The target is a bacterial thioredoxin domain-containing protein, or possibly one domain of it.

Target sequence: MKAFLFIAALVFSFPAWAAPEGFEVSTAQPLPEIAFQDENGSTVSLGDFKGKTVVLNLWATWCAPCVTEMPDLNELQKRLSDQGVEIVTVSMDRSIEKARTFYKKTGIDALPLYWDSTRSLGFDLGFNGLPATVIVNTNGQEVARVSGPLDWLDQDIEKFLLAVESPHGQ

Starting binder, a 69-residue minibinder: SEERRELMQRAYDLFDKFGMEAYFKYAEKYRKKVEEEGDEEALKKEGLPKFDPEVLEKVLKELEEEEKQ

Co-folded model of the target and the binder:
Amino acid sequence: MKAFLFIAALVFSFPAWAAPEGFEVSTAQPLPEIAFQDENGSTVSLGDFKGKTVVLNLWATWCAPCVTEMPDLNELQKRLSDQGVEIVTVSMDRSIEKARTFYKKTGIDALPLYWDSTRSLGFDLGFNGLPATVIVNTNGQEVARVSGPLDWLDQDIEKFLLAVESPHGQ
Amino acid sequence: SEERRELMQRAYDLFDKFGMEAYFKYAEKYRKKVEEEGDEEALKKEGLPKFDPEVLEKVLKELEEEEKQ
């Protein structure tokens, strides 16, 4: 008698019915090495955010849909930062000073200022334009992505983000 | 892949130089080109339109001409 080993993998990936419109959900998959600069010019890597769910958002000051959604991303950071979700907005502008000026003009006060000096992250992640967003679980793996803008303050989106790495993840 | 990287860098350089007006001009011309070609699937995609060399050249020419006025 050959025993069939049934491995019941409890995958805490989100079912399709739980994903809000605009999200392309996948099983957790590795990301390439991701590094960018903080406001002081120091290198930051995606690995520095392990233990948090990350909303990695690529934007630029010349990108109209990007700038339209930035105030909502700032508010989302205020709502979720104490709940294990970090909103990481990385500028594709030619200089960090363009993004810094935008933050000052628009009153962005909860999003840290990050900049990709290579401006290659969008290409490296397989996006064809901006804004571009990757949802990263607490282990640094991609679980979803978005091409284009969203209504980030939609309660279904907040619920989705909080459920990615629930503190009680049974 | 290297050709796509170079194309994206050209687009970024254009938008950095001429600002959001260049982004709008590009997006409008790209949408019209896709509509004329009947590629409705491309029109439904969210985000920045695909970077197209012909559209980029047209936008660049227009912006350079306006800058001289």
């Amino acid at each position: 008698m050959k025993a069939f080993l049934f491995i019941a993998a409890l995958v805490f990936s989100f079912p399709a019915w739980a994903a809000p419109e605009g999200f392309e959900v996948s099983t957790a998959q590795p990301l390439p090495e991701i590094a960018f600069q903080d406001e002081n010019g120091s290198t930051v890597s995606l690995g520095d955010f392990k233990g948090k769910t990350v909303v990695l958002n690529l934007w630029a000051t010349w990108c109209a849909p990007c700038v339209t959604e930035m105030p909502d991303l700032n508010e989302l950071q205020k709502r979720l930062s104490d709940q294990g979700v970090e909103i990481v907005t990385v500028s594709m502008d030619r200089s960090i000073e363009k993004a810094r000026t935008f933050y000052k003009k628009t009153g962005i006060d909860a999003l840290p200022l990050y900049w990709d000096s290579t401006r290659s992250l969008g290409f490296d992640l397989g996006f064809n334009g901006l804004p571009a967003t990757v949802i990263v679980n607490t282990n640094g793996q991609e679980v979803a992505r978005v091409s284009g803008p969203l209504d980030w303050l939609d309660q279904d989106i907040e619920k989705f983000l909080l459920a990615v790495e629930s503190p009680h993840g049974q | 892949s290297e050709e796509r990287r170079e194309l994206m860098q050209r687009a970024y350089d254009l938008f950095d130089k001429f600002g959001m007006e260049a982004y709008f001009k590009y997006a409008e011309k790209y949408r019209k080109k896709v509509e004329e070609e009947g590629d409705e699937e491309a029109l439904k995609k969210e985000g920045l339109p695909k970077f197209d060399p012909e559209v980029l050249e047209k936008v660049l020419k227009e912006l350079e001409e306006e800058e001289k006025q």

The target's site takes in W62, C63, A64 and P65, a loop carrying D93 and R94, the stretch from R119 to P131, and S147 to P149. Every structure here is computed, and every gain, loss or tie is an estimate rather than a measurement. Mutations are always in the binder, and each trial is compared with the baseline, the best design up to that point.

## Trial 1

In what direction, if any, does M8→V/F15→Y/Y23→Q move predicted binding? Sharply downward. The variant has no reliable pose. In the baseline, M8 rests on target F123, F15 on target W62, and Y23 on target W62, A64 and P65. Three packing residues change together, so none can be singled out.

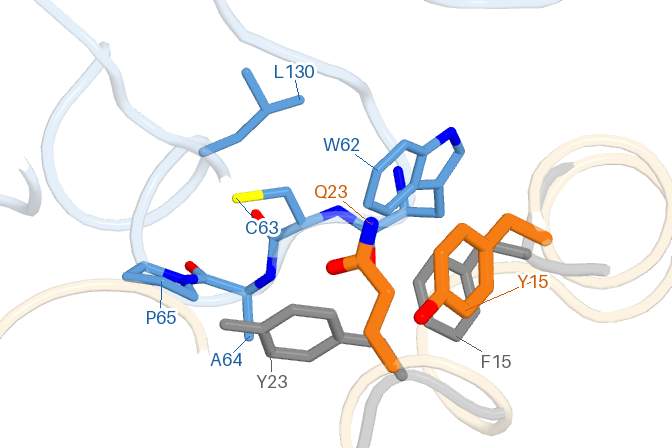
Y23→Q and F15→Y overlaid on the earlier pose near target W62 and P65, with old side chains gray, new ones orange and target residues blue. Dashes in these pictures mark polar contacts in a single prediction; a bond that most other predictions lack is treated as absent in the text.

## Trial 2

Is the Y23→R variant expected to bind more or less avidly than the baseline? Far less avidly. Again the model cannot place the binder with confidence. A flexible, charged arginine is probably a poor substitute for a flat ring on the largely nonpolar patch of target W62, A64 and P65.

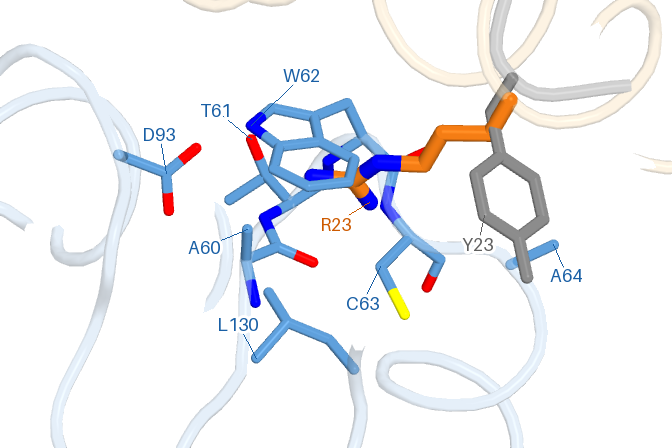
Y23→R overlaid on the earlier pose near target W62, C63 and A64.

## Trial 3

What does F51→Y do to modelled binding? It leaves it essentially unchanged. This loop residue only grazes target N128, and the tyrosine grazes N128 and G129 without forming a hydrogen bond. F51 stays.

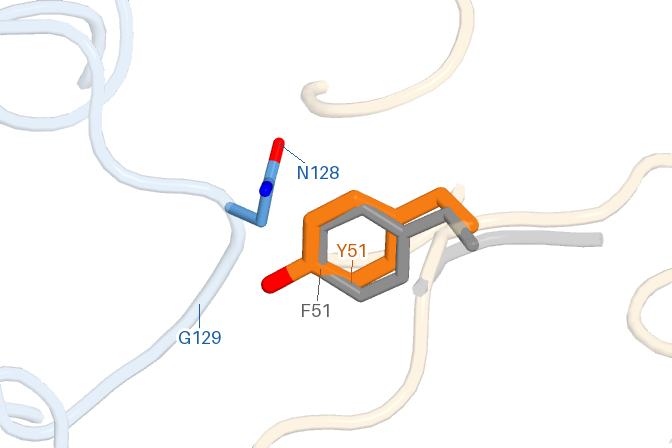
F51→Y beside target N128 and G129.

## Trial 4

Which way does F24→Y shift predicted binding? It stays about level. Either ring on helix 2 lies against target A64, so the hydroxyl seems to add little. Binder D16 loses its salt bridge to target R119 at no evident cost, and the baseline stands.

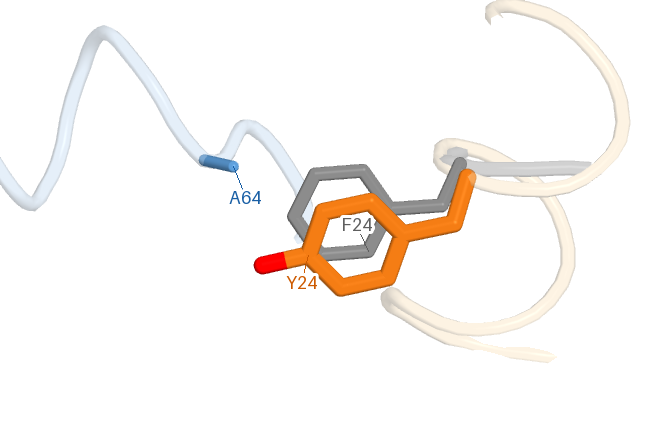
F24→Y against target A64.

## Trial 5

Should the Y23→H variant bind more or less avidly, by prediction? About equally. Histidine keeps the contact with target W62 and trades A64 and P65 for C63. Given arginine's result, a flat ring seems to matter more than tyrosine itself. Y23 is retained.

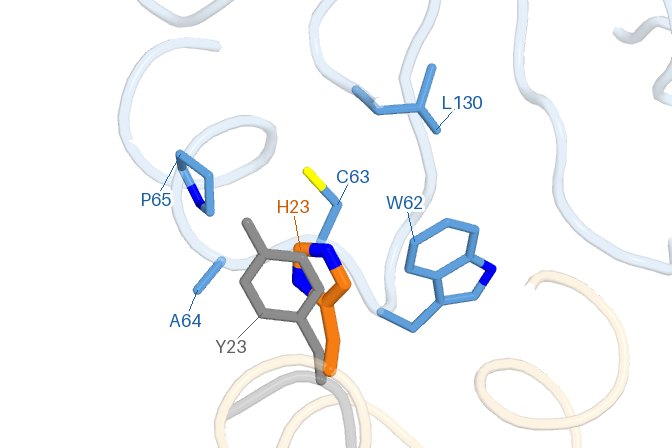
Y23→H near target W62, C63, A64 and P65.

## Trial 6

How does R5→Y/D16→M/F51→L affect computed binding? It impairs it severely, leaving no trustworthy pose. Binder R5 had a salt bridge to target D124. D16 had hydrogen bonds to target W62 and the R94 backbone, and salt bridges to K98 and R119. Methionine cannot replace that polar network, a plausible cause, though the mutations are not separated.

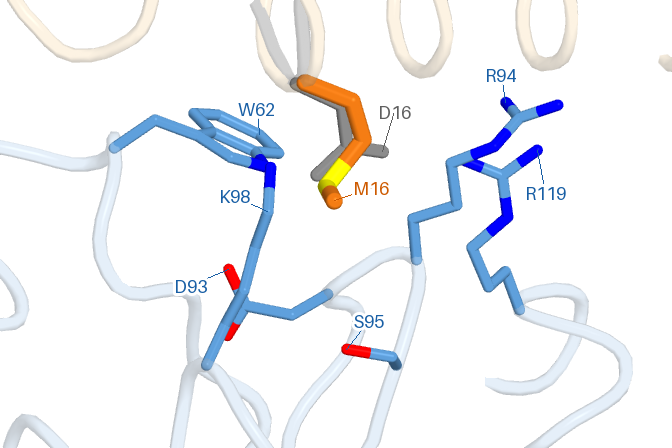
D16→M overlaid on the earlier pose among target W62, R94, K98 and R119.

## Trial 7

Where does E46→Y take predicted binding? Nowhere much. Both side chains merely brush target P149 from a binder loop, so the ring apparently finds little to hold. The mutation is not kept.

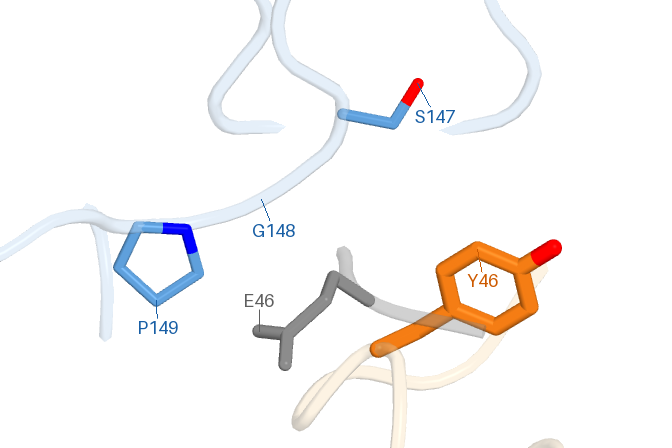
E46→Y near target S147, G148 and P149.

## Trial 8

Is the L48→Y variant predicted to bind more or less avidly? Far more avidly. Leucine in this loop lies against target G129 and L130. Tyrosine keeps those contacts, extends to S147 and G148, and hydrogen-bonds to N128 and to the backbone of N128 and G129. A ring with a polar tip seems well suited to a surface with exposed backbone. Y48 enters the baseline.

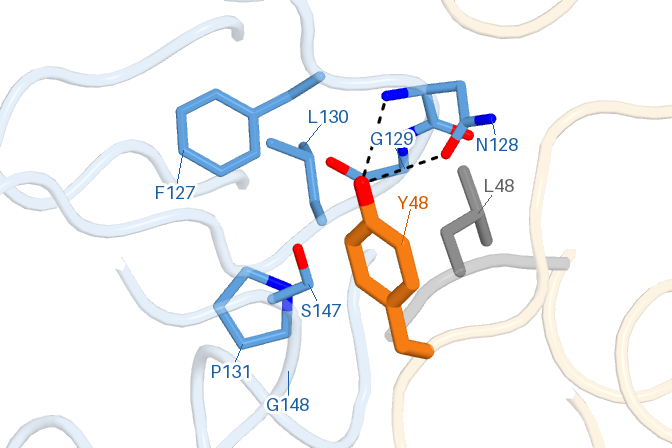
L48→Y among target N128, G129, L130, S147 and G148.

## Trial 9

What does R4→Q/V34→A/Y48→F do to modelled binding? It impairs it greatly. Position 4 still leans on target F123, and position 34 has no lasting target contact. F48 packs broadly, adding target P131 and P149, but loses the hydrogen bonds to N128 and G129. The missing hydroxyl is the likeliest cause, though it is not isolated here.

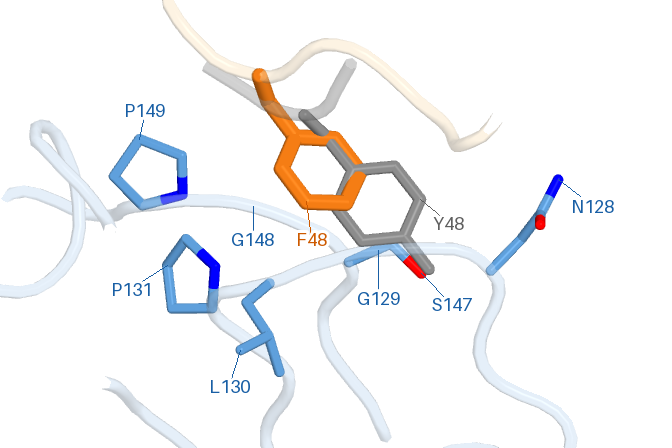
Y48→F near target N128, G129, P131 and P149.

## Trial 10

In what direction does F15→L move predicted binding? Steeply downward. Leucine on helix 1 still meets target W62, but probably cannot match the contact between two aromatic rings. Other contacts slip too, including binder M8 with target G122 and binder Q9 with the target's R119 backbone.

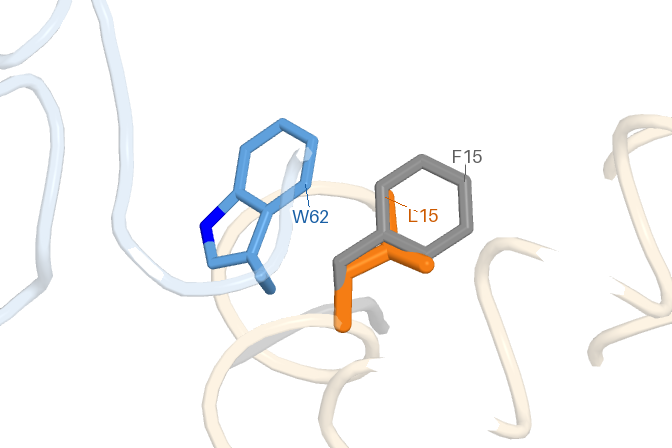
F15→L against target W62.

## Trial 11

Is the S1→E/Y48→R/K50→L variant expected to bind more or less avidly? Much less avidly. Position 1 remains marginal. R48 touches only target S147, with none of tyrosine's hydrogen bonds, while L50 gives up lysine's contact with target N128. Binder F51 also loses its backbone bond to N128, so the loop's grip appears to loosen as a whole.

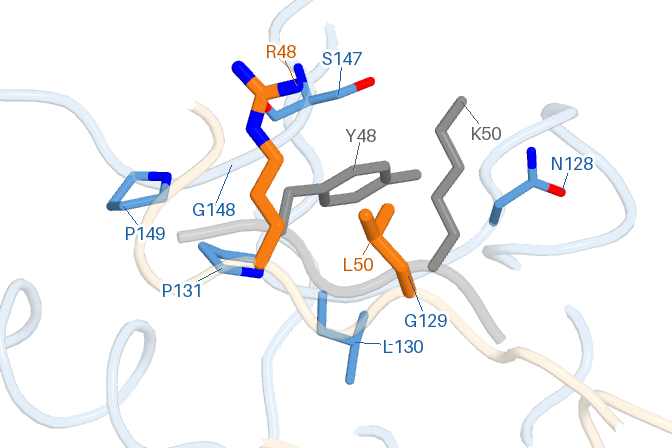
Y48→R and K50→L near target N128, G129 and S147.

## Trial 12

How does A22→G/F24→N/P53→A affect computed binding? It enhances it. Positions 22 and 53 make no sustained target contact before or after, and N24 only skims target A64, where phenylalanine packed. Binder M20 picks up target V67, but the contacts do not really explain the gain. All three mutations are carried forward.

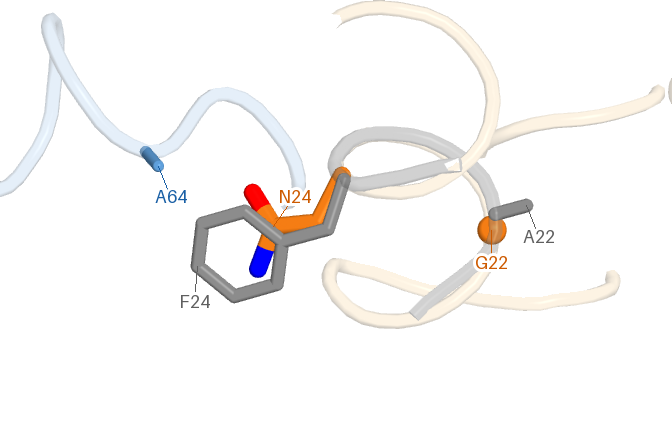
F24→N and A22→G, with target A64.

## Trial 13

Which way does R5→I/M20→I/Y48→N shift predicted binding? Downward. I5 loses the salt bridge to target D124, and I20 keeps target W62 but not A64 or V67. N48 hydrogen-bonds to the backbone of target G129 and P131, yet no longer reaches S147 and G148. Any of these losses may contribute.

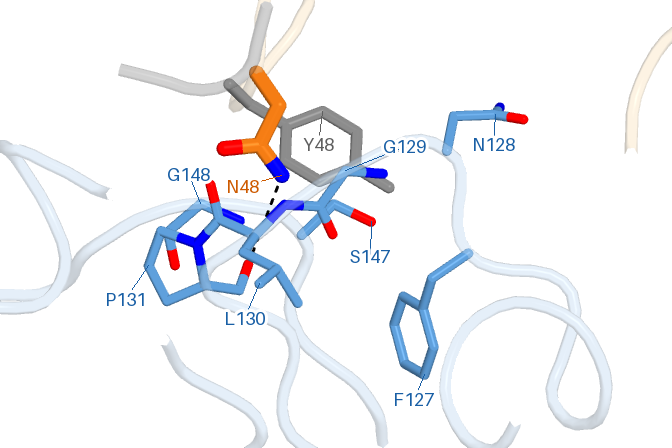
Y48→N near target G129, L130 and P131.

## Trial 14

Should the F15→L/F18→Y/A53→E variant bind more or less avidly, by prediction? Far less avidly. Positions 18 and 53 stay clear of the target. L15 still touches target W62, while binder Y48 loses its bonds to the target's N128 and G129 backbone. F15→L was costly alone and may suffice to explain this.

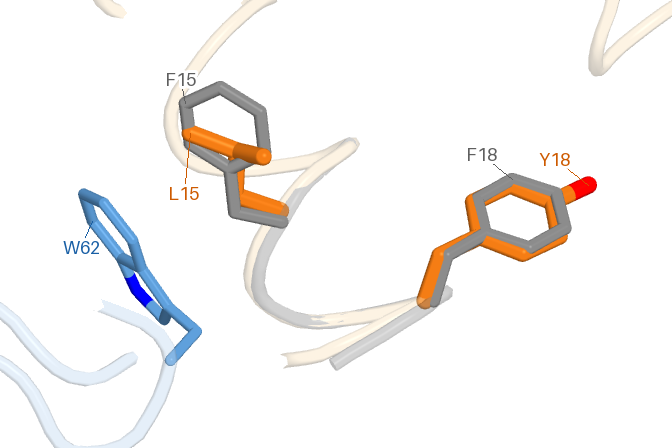
F15→L and F18→Y, with target W62.

## Trial 15

What does S1→L/F15→I/G47→E do to modelled binding? It impairs it heavily. L1 gains packing on target F123, and I15 meets target W62 without a ring. G47 sat lightly against target P65, L130, P131, G148 and P149, whereas glutamate has no settled contact. Lack of room at 47 and the lost ring at 15 are both plausible causes.

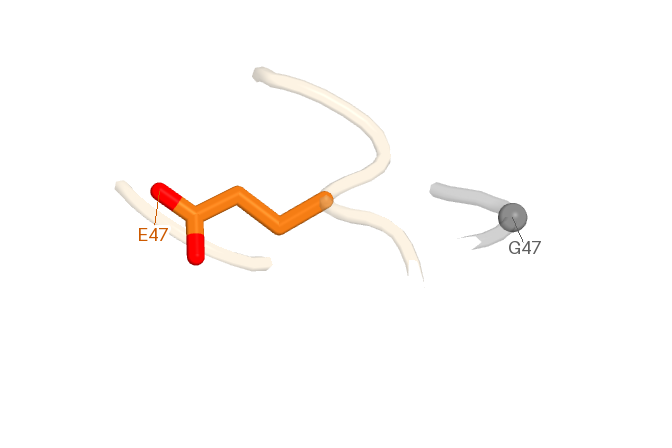
G47→E, with the old binder overlaid on the new pose and no target residue near enough to draw.

## Trial 16

Where does P49→V take predicted binding? It stays roughly put. Either loop residue only brushes target N128 and G129, with valine also skimming L130. Binder D16 exchanges several polar contacts for a salt bridge to target K98, with little net effect. P49 remains.

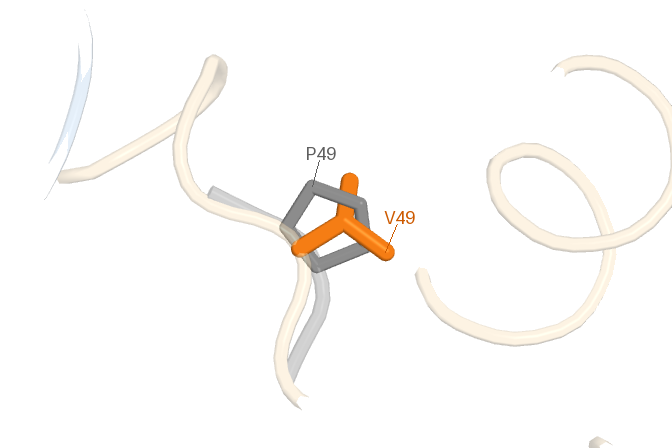
P49→V, with no target residue near enough to draw.

## Trial 17

Is the Y48→F variant predicted to bind more or less avidly? Far less avidly. Only the hydroxyl is removed, yet the hydrogen bonds to the target's N128 and G129 backbone vanish, and the ring leaves G129, L130 and S147 for P65 and P149. The hydroxyl appears to anchor it.

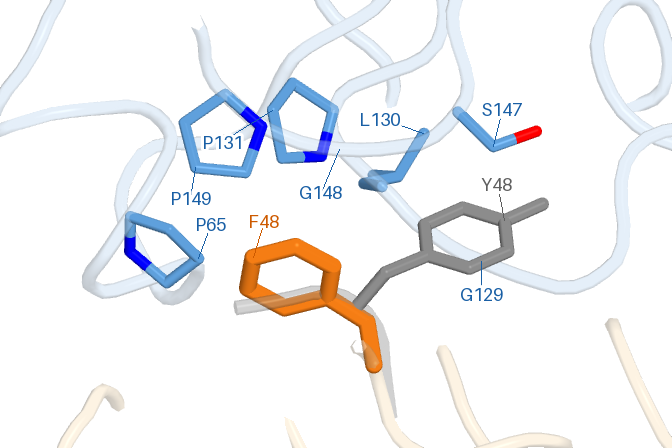
Y48→F among target P65, G129, G148 and P149.

## Trial 18

How does D16→E/Y23→W/G47→M affect computed binding? It impairs it greatly. E16 keeps its hydrogen bonds to target W62 and R94 but swaps the R119 salt bridge for K98. W23 loses target A64, M47 loses glycine's light contacts, and binder Y48 loses its bonds to the target backbone. Crowding beside Y48 would fit, but no mutation is isolated.

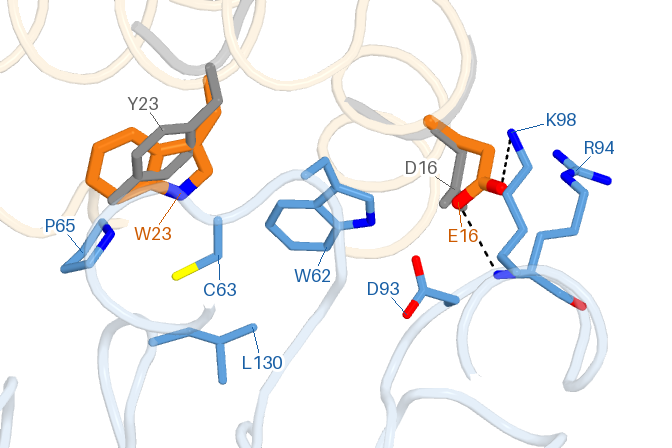
D16→E and Y23→W near target W62, P65, R94 and K98.

## Trial 19

In what direction does S1→M/Y48→I/F51→H move predicted binding? Sharply downward, and no dependable pose emerges. S1 was peripheral, but F51 lay against target N128 and G129, and isoleucine offers neither Y48's ring nor its hydroxyl. Position 48 is the main suspect, though the others may contribute.

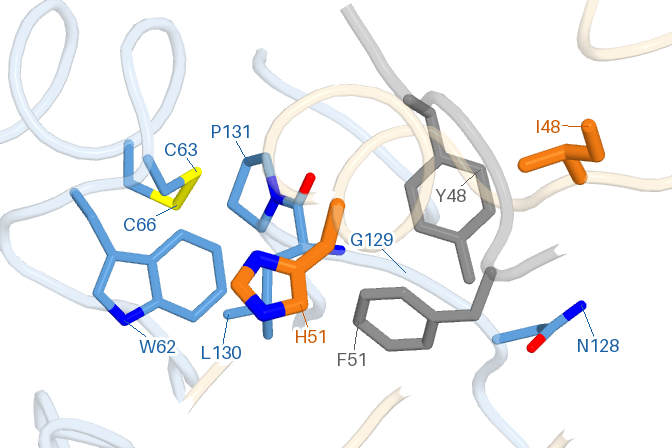
Y48→I and F51→H overlaid on the earlier pose near target N128, G129 and L130.

## The resulting design

The best design is the baseline from trial 12, carrying A22→G/F24→N/L48→Y/P53→A. It has a confidently modelled interface and is predicted to bind far better than the start.

Final sequence: SEERRELMQRAYDLFDKFGMEGYNKYAEKYRKKVEEEGDEEALKKEGYPKFDAEVLEKVLKELEEEEKQ

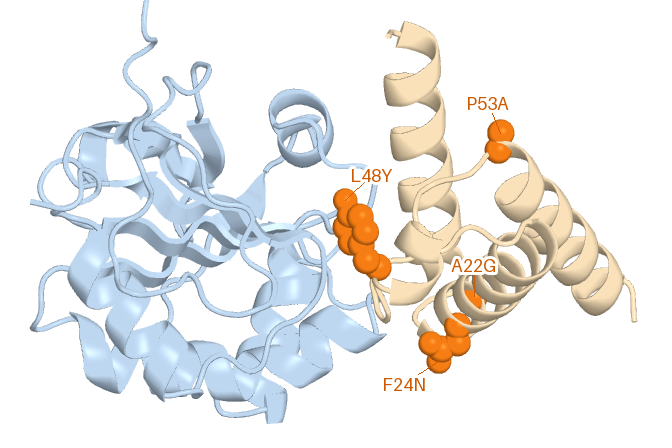
The final complex, target pale blue and binder pale orange, with side chains that differ from the start as orange spheres.

## What this target wants

The predictions favor tyrosine at binder position 48, its ring on target G129, L130, S147 and G148 and its hydroxyl available to the N128 and G129 backbone. Around target W62 they favor phenylalanine at 15 and a flat ring, tyrosine or histidine, at 23. They disfavor phenylalanine at 48, leucine at 15 and arginine at 23.

Less certainly, since these changed only alongside other positions, they favor keeping glycine at 47, aspartate at 16 facing target W62, R94 and R119, arginine at 5 opposite target D124, and methionines at 8 and 20 for packing on target F123 and the W62 patch. Binder Y12, Q9 and D13 also engage target R119 but are untested. Position 24 needs no ring, and the substitutions tried singly at 46, 49 and 51 bring no predicted gain.